# An antibody Fv against an XVIPCD domain

The starting design is an antibody Fv, set mainly by its heavy-chain loops against the strands and neighboring loops of an XVIPCD domain-containing protein from Xanthomonadaceae. Every structure here is a prediction, and effects on binding are computed from those models, not measured.

Target sequence: MPGREHPLFEQAMRGLDKLGPEAGGYRNDDEKERIAGALALSAQESTPPLKEIHDVVASKVNGNLFAVWTNPGNNMDMMHTNVDKAQAVNQPLPDSLARLDVAAQNNAQQQDQDQQQAQNRNASAARMA

Starting design: VH: EVQLVESGGGLVQPGGSLRLSCAASGFFLEIFDTHWVRQAPGKGLEWVSAIENLDDTTYYADSVKGRFTISRDNSKNTLYLQMNSLRAEDTAVYYCARSTFRSSGSSNIILVWGQGTLVTVSS VL: DIQMTQSPSSLSASVGDRVTITCQASQDISNYLNWYQQKPGKAPKLLIYDADKLQTGVPSRFSGSGSGTDFTFTISSLQPEDIATYYCQQGLEYPVTFGQGTKVEIK

Numbering is sequential along each chain. In CDR-H1, heavy Phe28, Glu30, Ile31 and Phe32 cover a surface that includes target Phe66, Met78 and His80. CDR-H2 lies along target Val57 to Val61, CDR-H3 reaches target Val68, Met76 and Met78, and light Thr56 meets target Gly73 and Asn74. Each variant is compared with the parent sequence, the best design up to that point.

## The heavy-chain loops

Q: What does heavy Ile31Tyr do in CDR-H1?

A: Predicted binding is greatly reduced, and the swap is dropped. Ile31 rests against target Phe66 and His80, whereas the tyrosine variant cannot be placed reliably. The space beside those rings may suit a compact aliphatic group and be too tight for another ring.

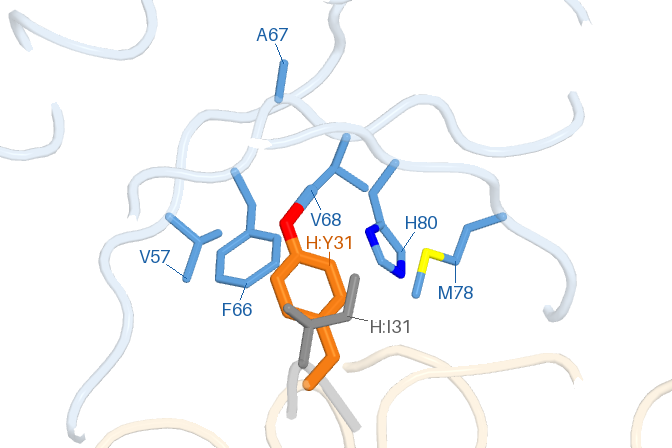
Heavy Ile31Tyr is shown near target Phe66 and His80, with the old side chain gray, the new one orange and target residues blue. These views use one predicted model apiece and draw its polar contacts as dashes; a bond that most other predictions lack is treated as absent in the text.

Q: And heavy Asp55Gly, in CDR-H2?

A: Predicted affinity rises, and this variant becomes the parent sequence. Asp55 forms a salt bridge with target Lys60, while glycine only grazes Lys60 and Val61, so the contacts do not explain the gain. Exposed salt bridges often contribute little, and glycine may let the loop bend more comfortably.

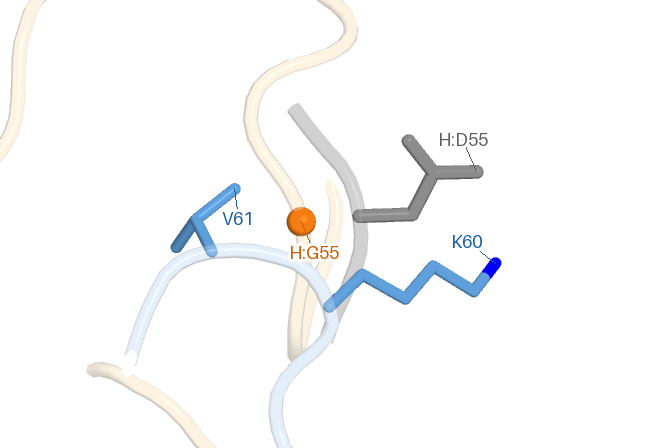
Heavy Asp55Gly is shown with target Lys60 and Val61.

Q: Does heavy Phe101Tyr, in CDR-H3, make a difference?

A: Predicted binding is essentially unchanged, so the parent sequence stays. Both rings lie against target Val68 and Met78. Tyrosine adds contact with target Thr70 and a hydrogen bond to target Asp55, which may only repay the cost of taking its hydroxyl out of water.

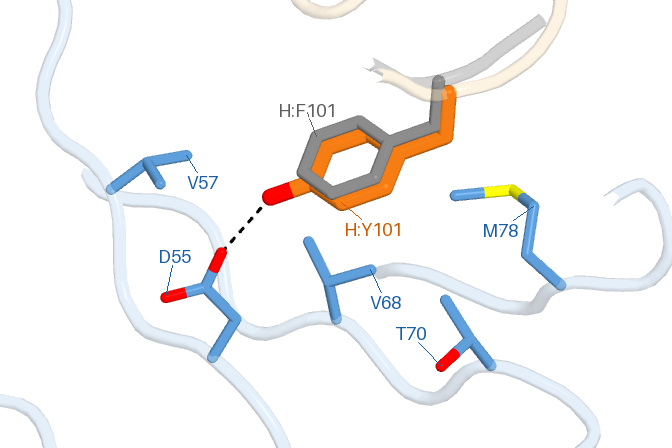
Heavy Phe101Tyr is shown with target Asp55, Val68, Thr70 and Met78.

Q: How does heavy Phe32Gln fare in CDR-H1?

A: The modelled interaction gets much weaker, and Phe32 is retained. Its ring sits against target Met78 and His80, while glutamine keeps only a glancing contact with Met78. A flexible, polar side chain seems a poor substitute for a broad nonpolar face.

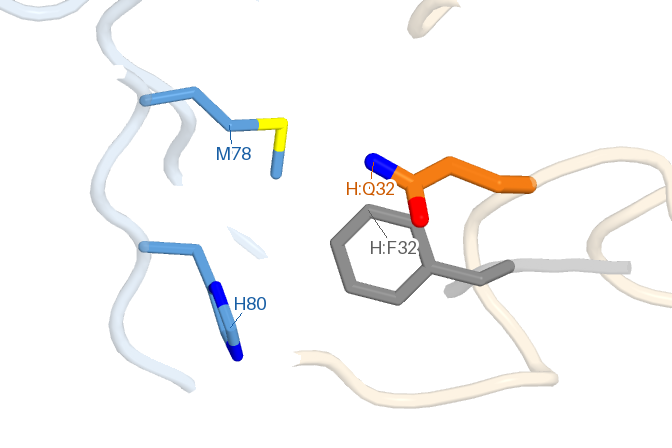
Heavy Phe32Gln is shown with target Met78 and His80.

## CDR-H1 and the surrounding contacts

Q: What follows from combining heavy Phe32Leu, Leu54Gly and Ile109Glu with light Tyr49Arg?

A: The set is strongly disfavored by the calculation and is discarded. In the parent sequence, heavy Phe32 covers target Met78 and His80, heavy Leu54 meets target Val57, Ser59 and Phe66, and heavy Ile109 and light Tyr49 touch target Met76. The variant has no dependable binding position. It sheds nonpolar surface and brings charges near a methionine, but no single swap can be blamed.

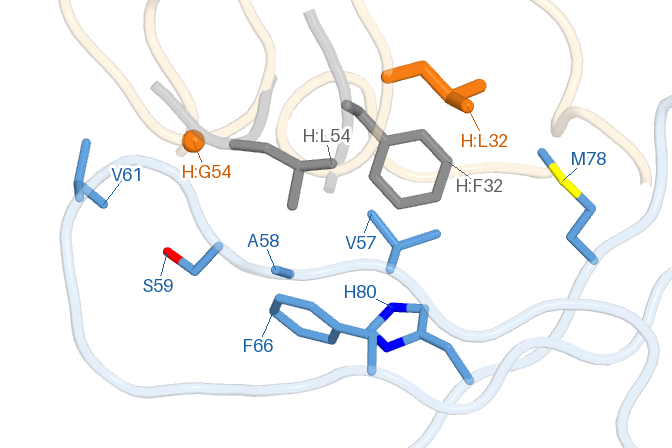
Heavy Leu54Gly and Phe32Leu are shown with target Val57, Ser59, Phe66, Met78 and His80.

Q: What about heavy Phe27Ile, in CDR-H1?

A: The predicted effect is neutral, and the swap is not kept. Phenylalanine only brushes target His80, and isoleucine makes fuller contact with it. That extra packing apparently counts for little.

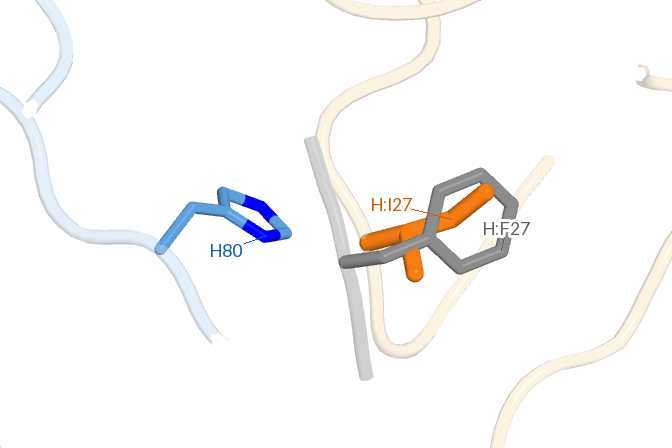
Heavy Phe27Ile is shown with target His80.

Q: How does the same loop respond to heavy Glu30Asp?

A: Predicted affinity falls sharply, so Glu30 stays. Glutamate hydrogen-bonds to target Ser59, Asn62 and Asn64 and leans on Phe66. Aspartate holds on to Asn62 and Phe66 but loses the other bonds. The charge is the same, which points to reach: a side chain one carbon shorter probably cannot span this polar cluster.

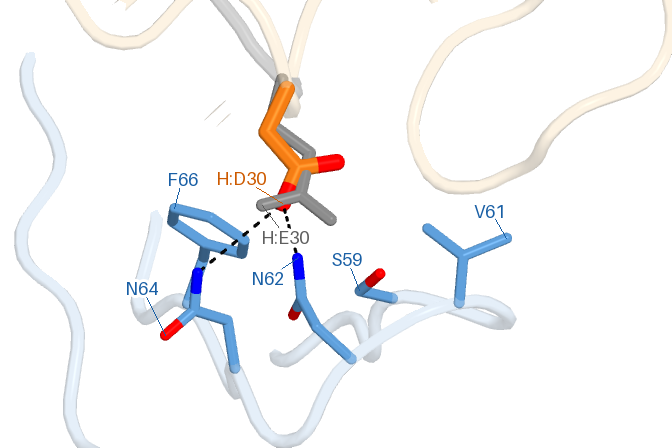
Heavy Glu30Asp is shown with target Ser59, Asn62, Asn64 and Phe66.

Q: What happens with heavy Phe28His, also in CDR-H1?

A: Predicted binding is improved, and the swap enters the parent sequence. Histidine preserves the packing against target Phe66 and His80 and the backbone hydrogen bond to His80. It also hydrogen-bonds to target Asn82, which phenylalanine merely touches, and heavy Ile31 gains contact with target Val57. A smaller, more polar residue may suit this partly polar spot.

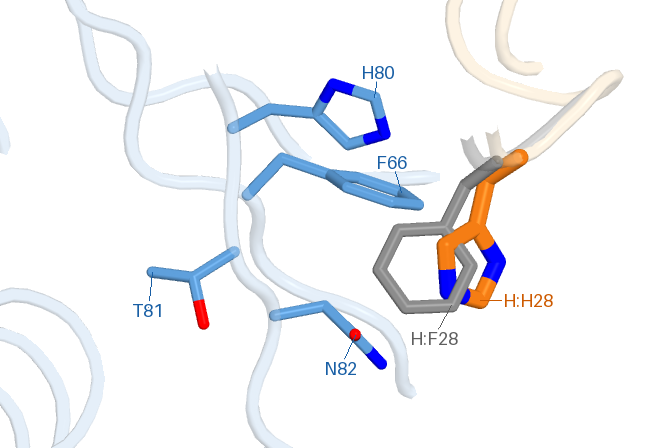
Heavy Phe28His is shown with target Phe66, His80 and Asn82.

Q: Suppose heavy Phe32Leu, Asp56Met and Phe101Leu come together with light Tyr49Ser?

A: The predicted effect is strongly negative, and none is kept. In the parent sequence, heavy Phe32 and Phe101 share target Met78, heavy Asp56 touches target Val61, and light Tyr49 meets target Met76 and hydrogen-bonds to Asn75. The model finds no convincing arrangement for the variant. Losing so much aromatic surface is a plausible cause, though the swaps cannot be separated.

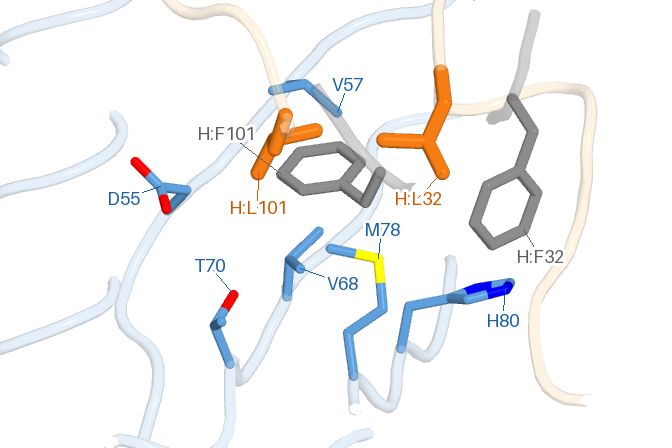
Heavy Phe101Leu and Phe32Leu are shown with target Val57, Val68, Met78 and His80.

## The region around target Met76

Q: What comes of heavy Ile110Phe, in CDR-H3?

A: Predicted affinity holds level, and the parent sequence stands. Neither residue makes lasting contact with the target, so the added ring seems to have nothing to work against.

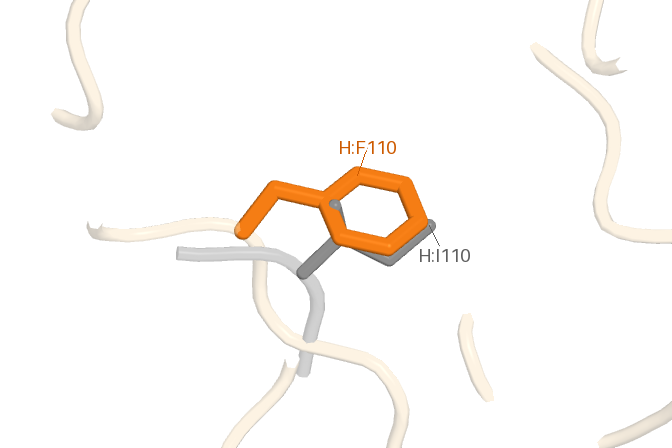
Heavy Ile110Phe is shown with no target residue close enough to draw.

Q: And light Gln55Leu, in CDR-L2?

A: The modelled interaction is about as strong as before, and Gln55 remains. Both side chains touch target Met76, which suggests that this contact accepts polar and nonpolar residues of similar size.

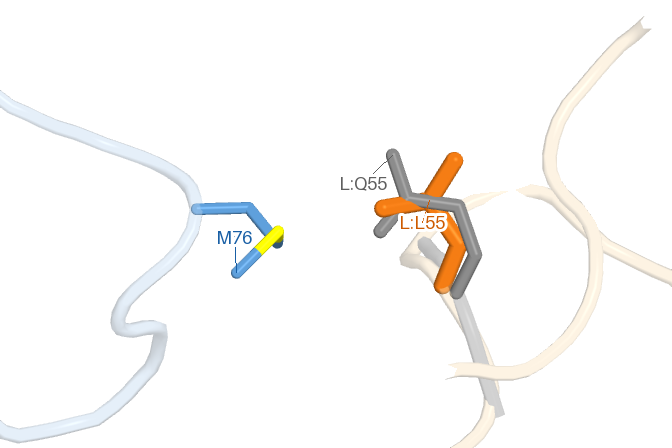
Light Gln55Leu is shown with target Met76.

Q: How do heavy Ile31Val, Phe32Gly, Ile109Val and Leu111Val perform together?

A: Predicted binding drops steeply, and the variant is set aside. In the parent sequence, Ile31 and Phe32 cover target Val57, Phe66, Met78 and His80 between them, while Ile109 and Leu111 meet target Met76. Every swap shrinks a side chain, and the resulting complex is too uncertain to read. Given the glutamine result, removing the Phe32 ring is a suspect, but it is not isolated here.

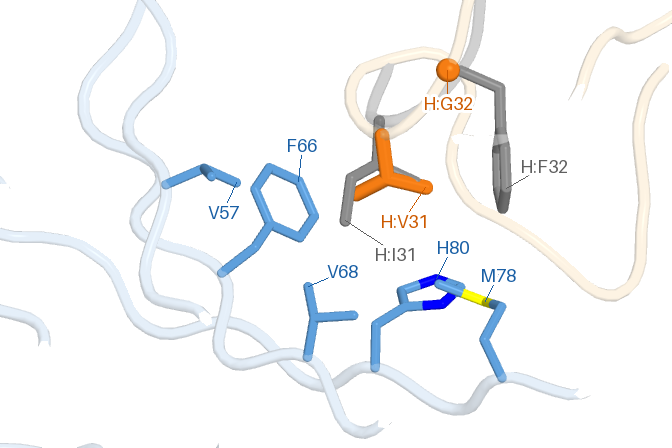
Heavy Ile31Val and Phe32Gly, laid onto the earlier design's pose, are shown with target Val57, Phe66, Met78 and His80.

Q: What does heavy Ile109Met do in CDR-H3?

A: The calculation has no real preference, so Ile109 stays. Methionine gives up isoleucine's steady contact with target Met76, as does heavy Leu111. Meanwhile heavy Ile110 picks up Met76, and light Tyr49 hydrogen-bonds to target Asn74. These neighbors appear able to trade roles.

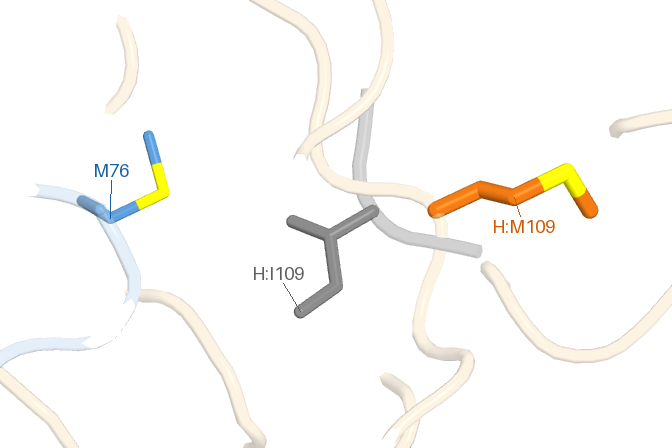
Heavy Ile109Met is shown with target Met76.

## Across the binding face

Q: What is the result of heavy Leu29Ile, Thr100Glu and Phe101Tyr with light Lys53Asn?

A: The modelled interaction gets stronger, and all four swaps join the parent sequence. Heavy 29 and light 53 have no persistent target contact before or after, and heavy Glu100 touches target Met76 as threonine does. Heavy Tyr101 keeps target Val68 and Met78, loses Val57 and hydrogen-bonds to target Asp55. That swap was neutral alone on an earlier parent sequence, so the new bond cannot simply take the credit, and the source of the gain remains open.

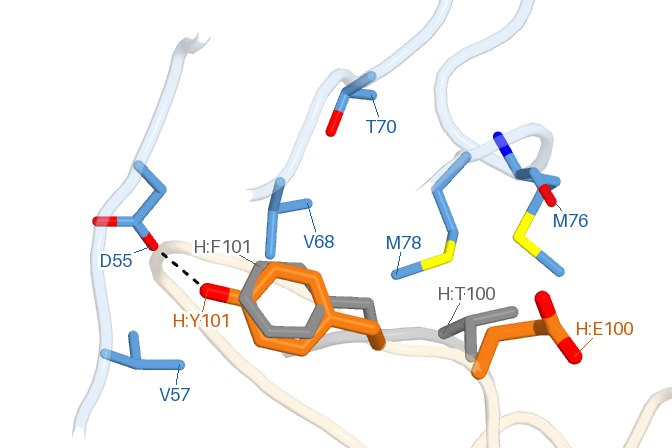
Heavy Phe101Tyr and Thr100Glu are shown with target Asp55, Val68, Met76 and Met78.

Q: Back in CDR-H1, what about heavy His28Asn?

A: Predicted binding is about the same, and His28 is retained. Asparagine keeps target Phe66 and the backbone bond to His80, but loses the packing on His80 and all contact with Asn82. The hydrogen bond to Asn82 therefore looks dispensable, and modest size and polarity may matter more.

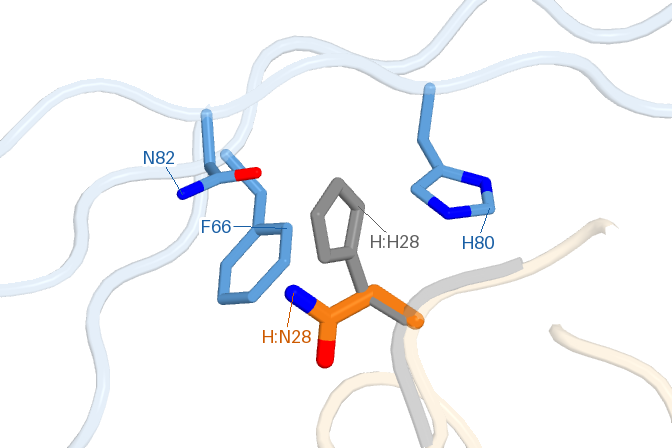
Heavy His28Asn is shown with target Phe66, His80 and Asn82.

Q: Does heavy Ser103Val, in CDR-H3, change anything?

A: Predicted affinity hardly moves, and the swap is left out. Serine skims target Asp55 and valine skims target Thr70, so neither appears to contribute much.

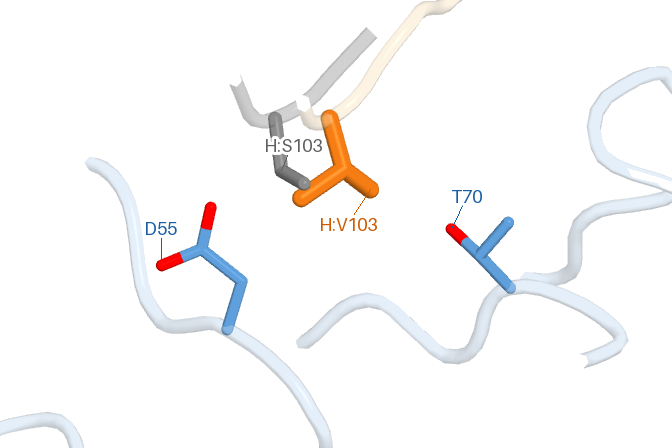
Heavy Ser103Val is shown with target Asp55 and Thr70.

Q: What do heavy Glu30Leu, Phe32Gly, Leu54Ile and Arg102Phe do as a group?

A: Predicted binding is far weaker, and the parent sequence is kept. There, Glu30 bonds to target Ser59, Asn62 and Asn64, and Phe32 covers target Met78 and His80. Leu54 lies along target Val57 to Ser59 and against Phe66, while Arg102 just reaches target Asn75. The variant yields no trustworthy complex. Leucine cannot make glutamate's side-chain hydrogen bonds and glycine has no ring, so either loss could contribute.

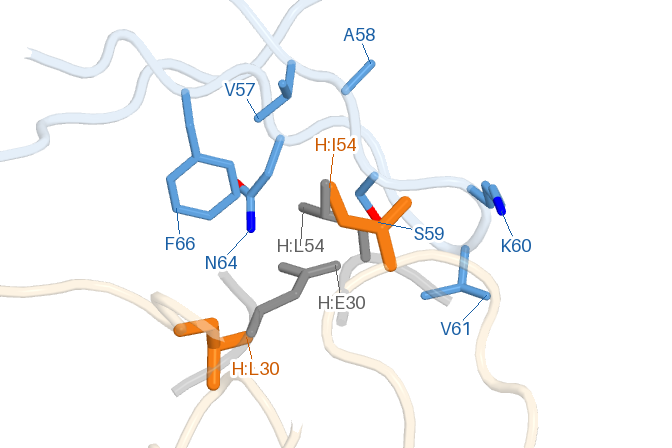
Heavy Leu54Ile and Glu30Leu, laid onto the earlier design's pose, are shown with target Val57, Ser59, Asn64 and Phe66.

## What the target asks of a binder

The best design carries heavy Phe28His, Leu29Ile, Asp55Gly, Thr100Glu and Phe101Tyr, plus light Lys53Asn. Its interface is modelled with confidence, and its predicted binding is greatly improved over the start.

Final design: VH: EVQLVESGGGLVQPGGSLRLSCAASGFHIEIFDTHWVRQAPGKGLEWVSAIENLGDTTYYADSVKGRFTISRDNSKNTLYLQMNSLRAEDTAVYYCARSEYRSSGSSNIILVWGQGTLVTVSS VL: DIQMTQSPSSLSASVGDRVTITCQASQDISNYLNWYQQKPGKAPKLLIYDADNLQTGVPSRFSGSGSGTDFTFTISSLQPEDIATYYCQQGLEYPVTFGQGTKVEIK

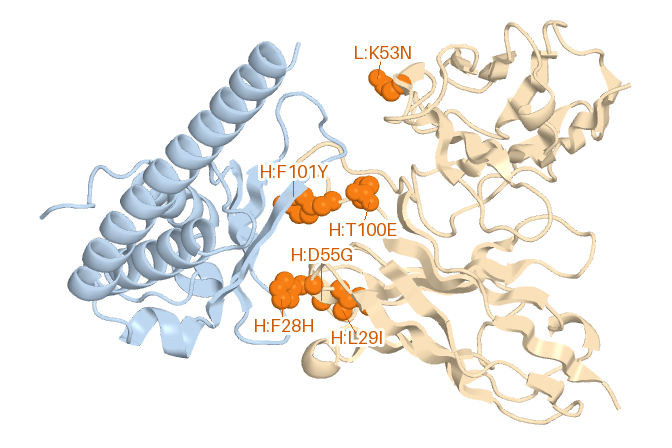
The whole final complex shows the target in pale blue, the binder in pale orange and side chains that differ from the start as orange spheres.

The predictions favor a closely fitted CDR-H1. Heavy Glu30 supplies the reach for target Ser59, Asn62 and Asn64, heavy Ile31 a compact nonpolar group against target Phe66 and His80, and heavy Phe32 a ring over target Met78 and His80. At heavy 28, histidine is favored over phenylalanine, and asparagine does about as well as histidine.

In CDR-H2, glycine is favored over aspartate at heavy 55. Heavy Leu54 offers nonpolar packing and a backbone hydrogen bond to target Lys60, though it is never swapped alone. Either phenylalanine or tyrosine serves at heavy 101, against target Val68 and Met78, and the region around target Met76 tolerates the single swaps tried.

The calculations argue against shortening heavy Glu30, putting a bulky ring at heavy 31, giving up the ring at heavy 32, or stripping several packing side chains at once.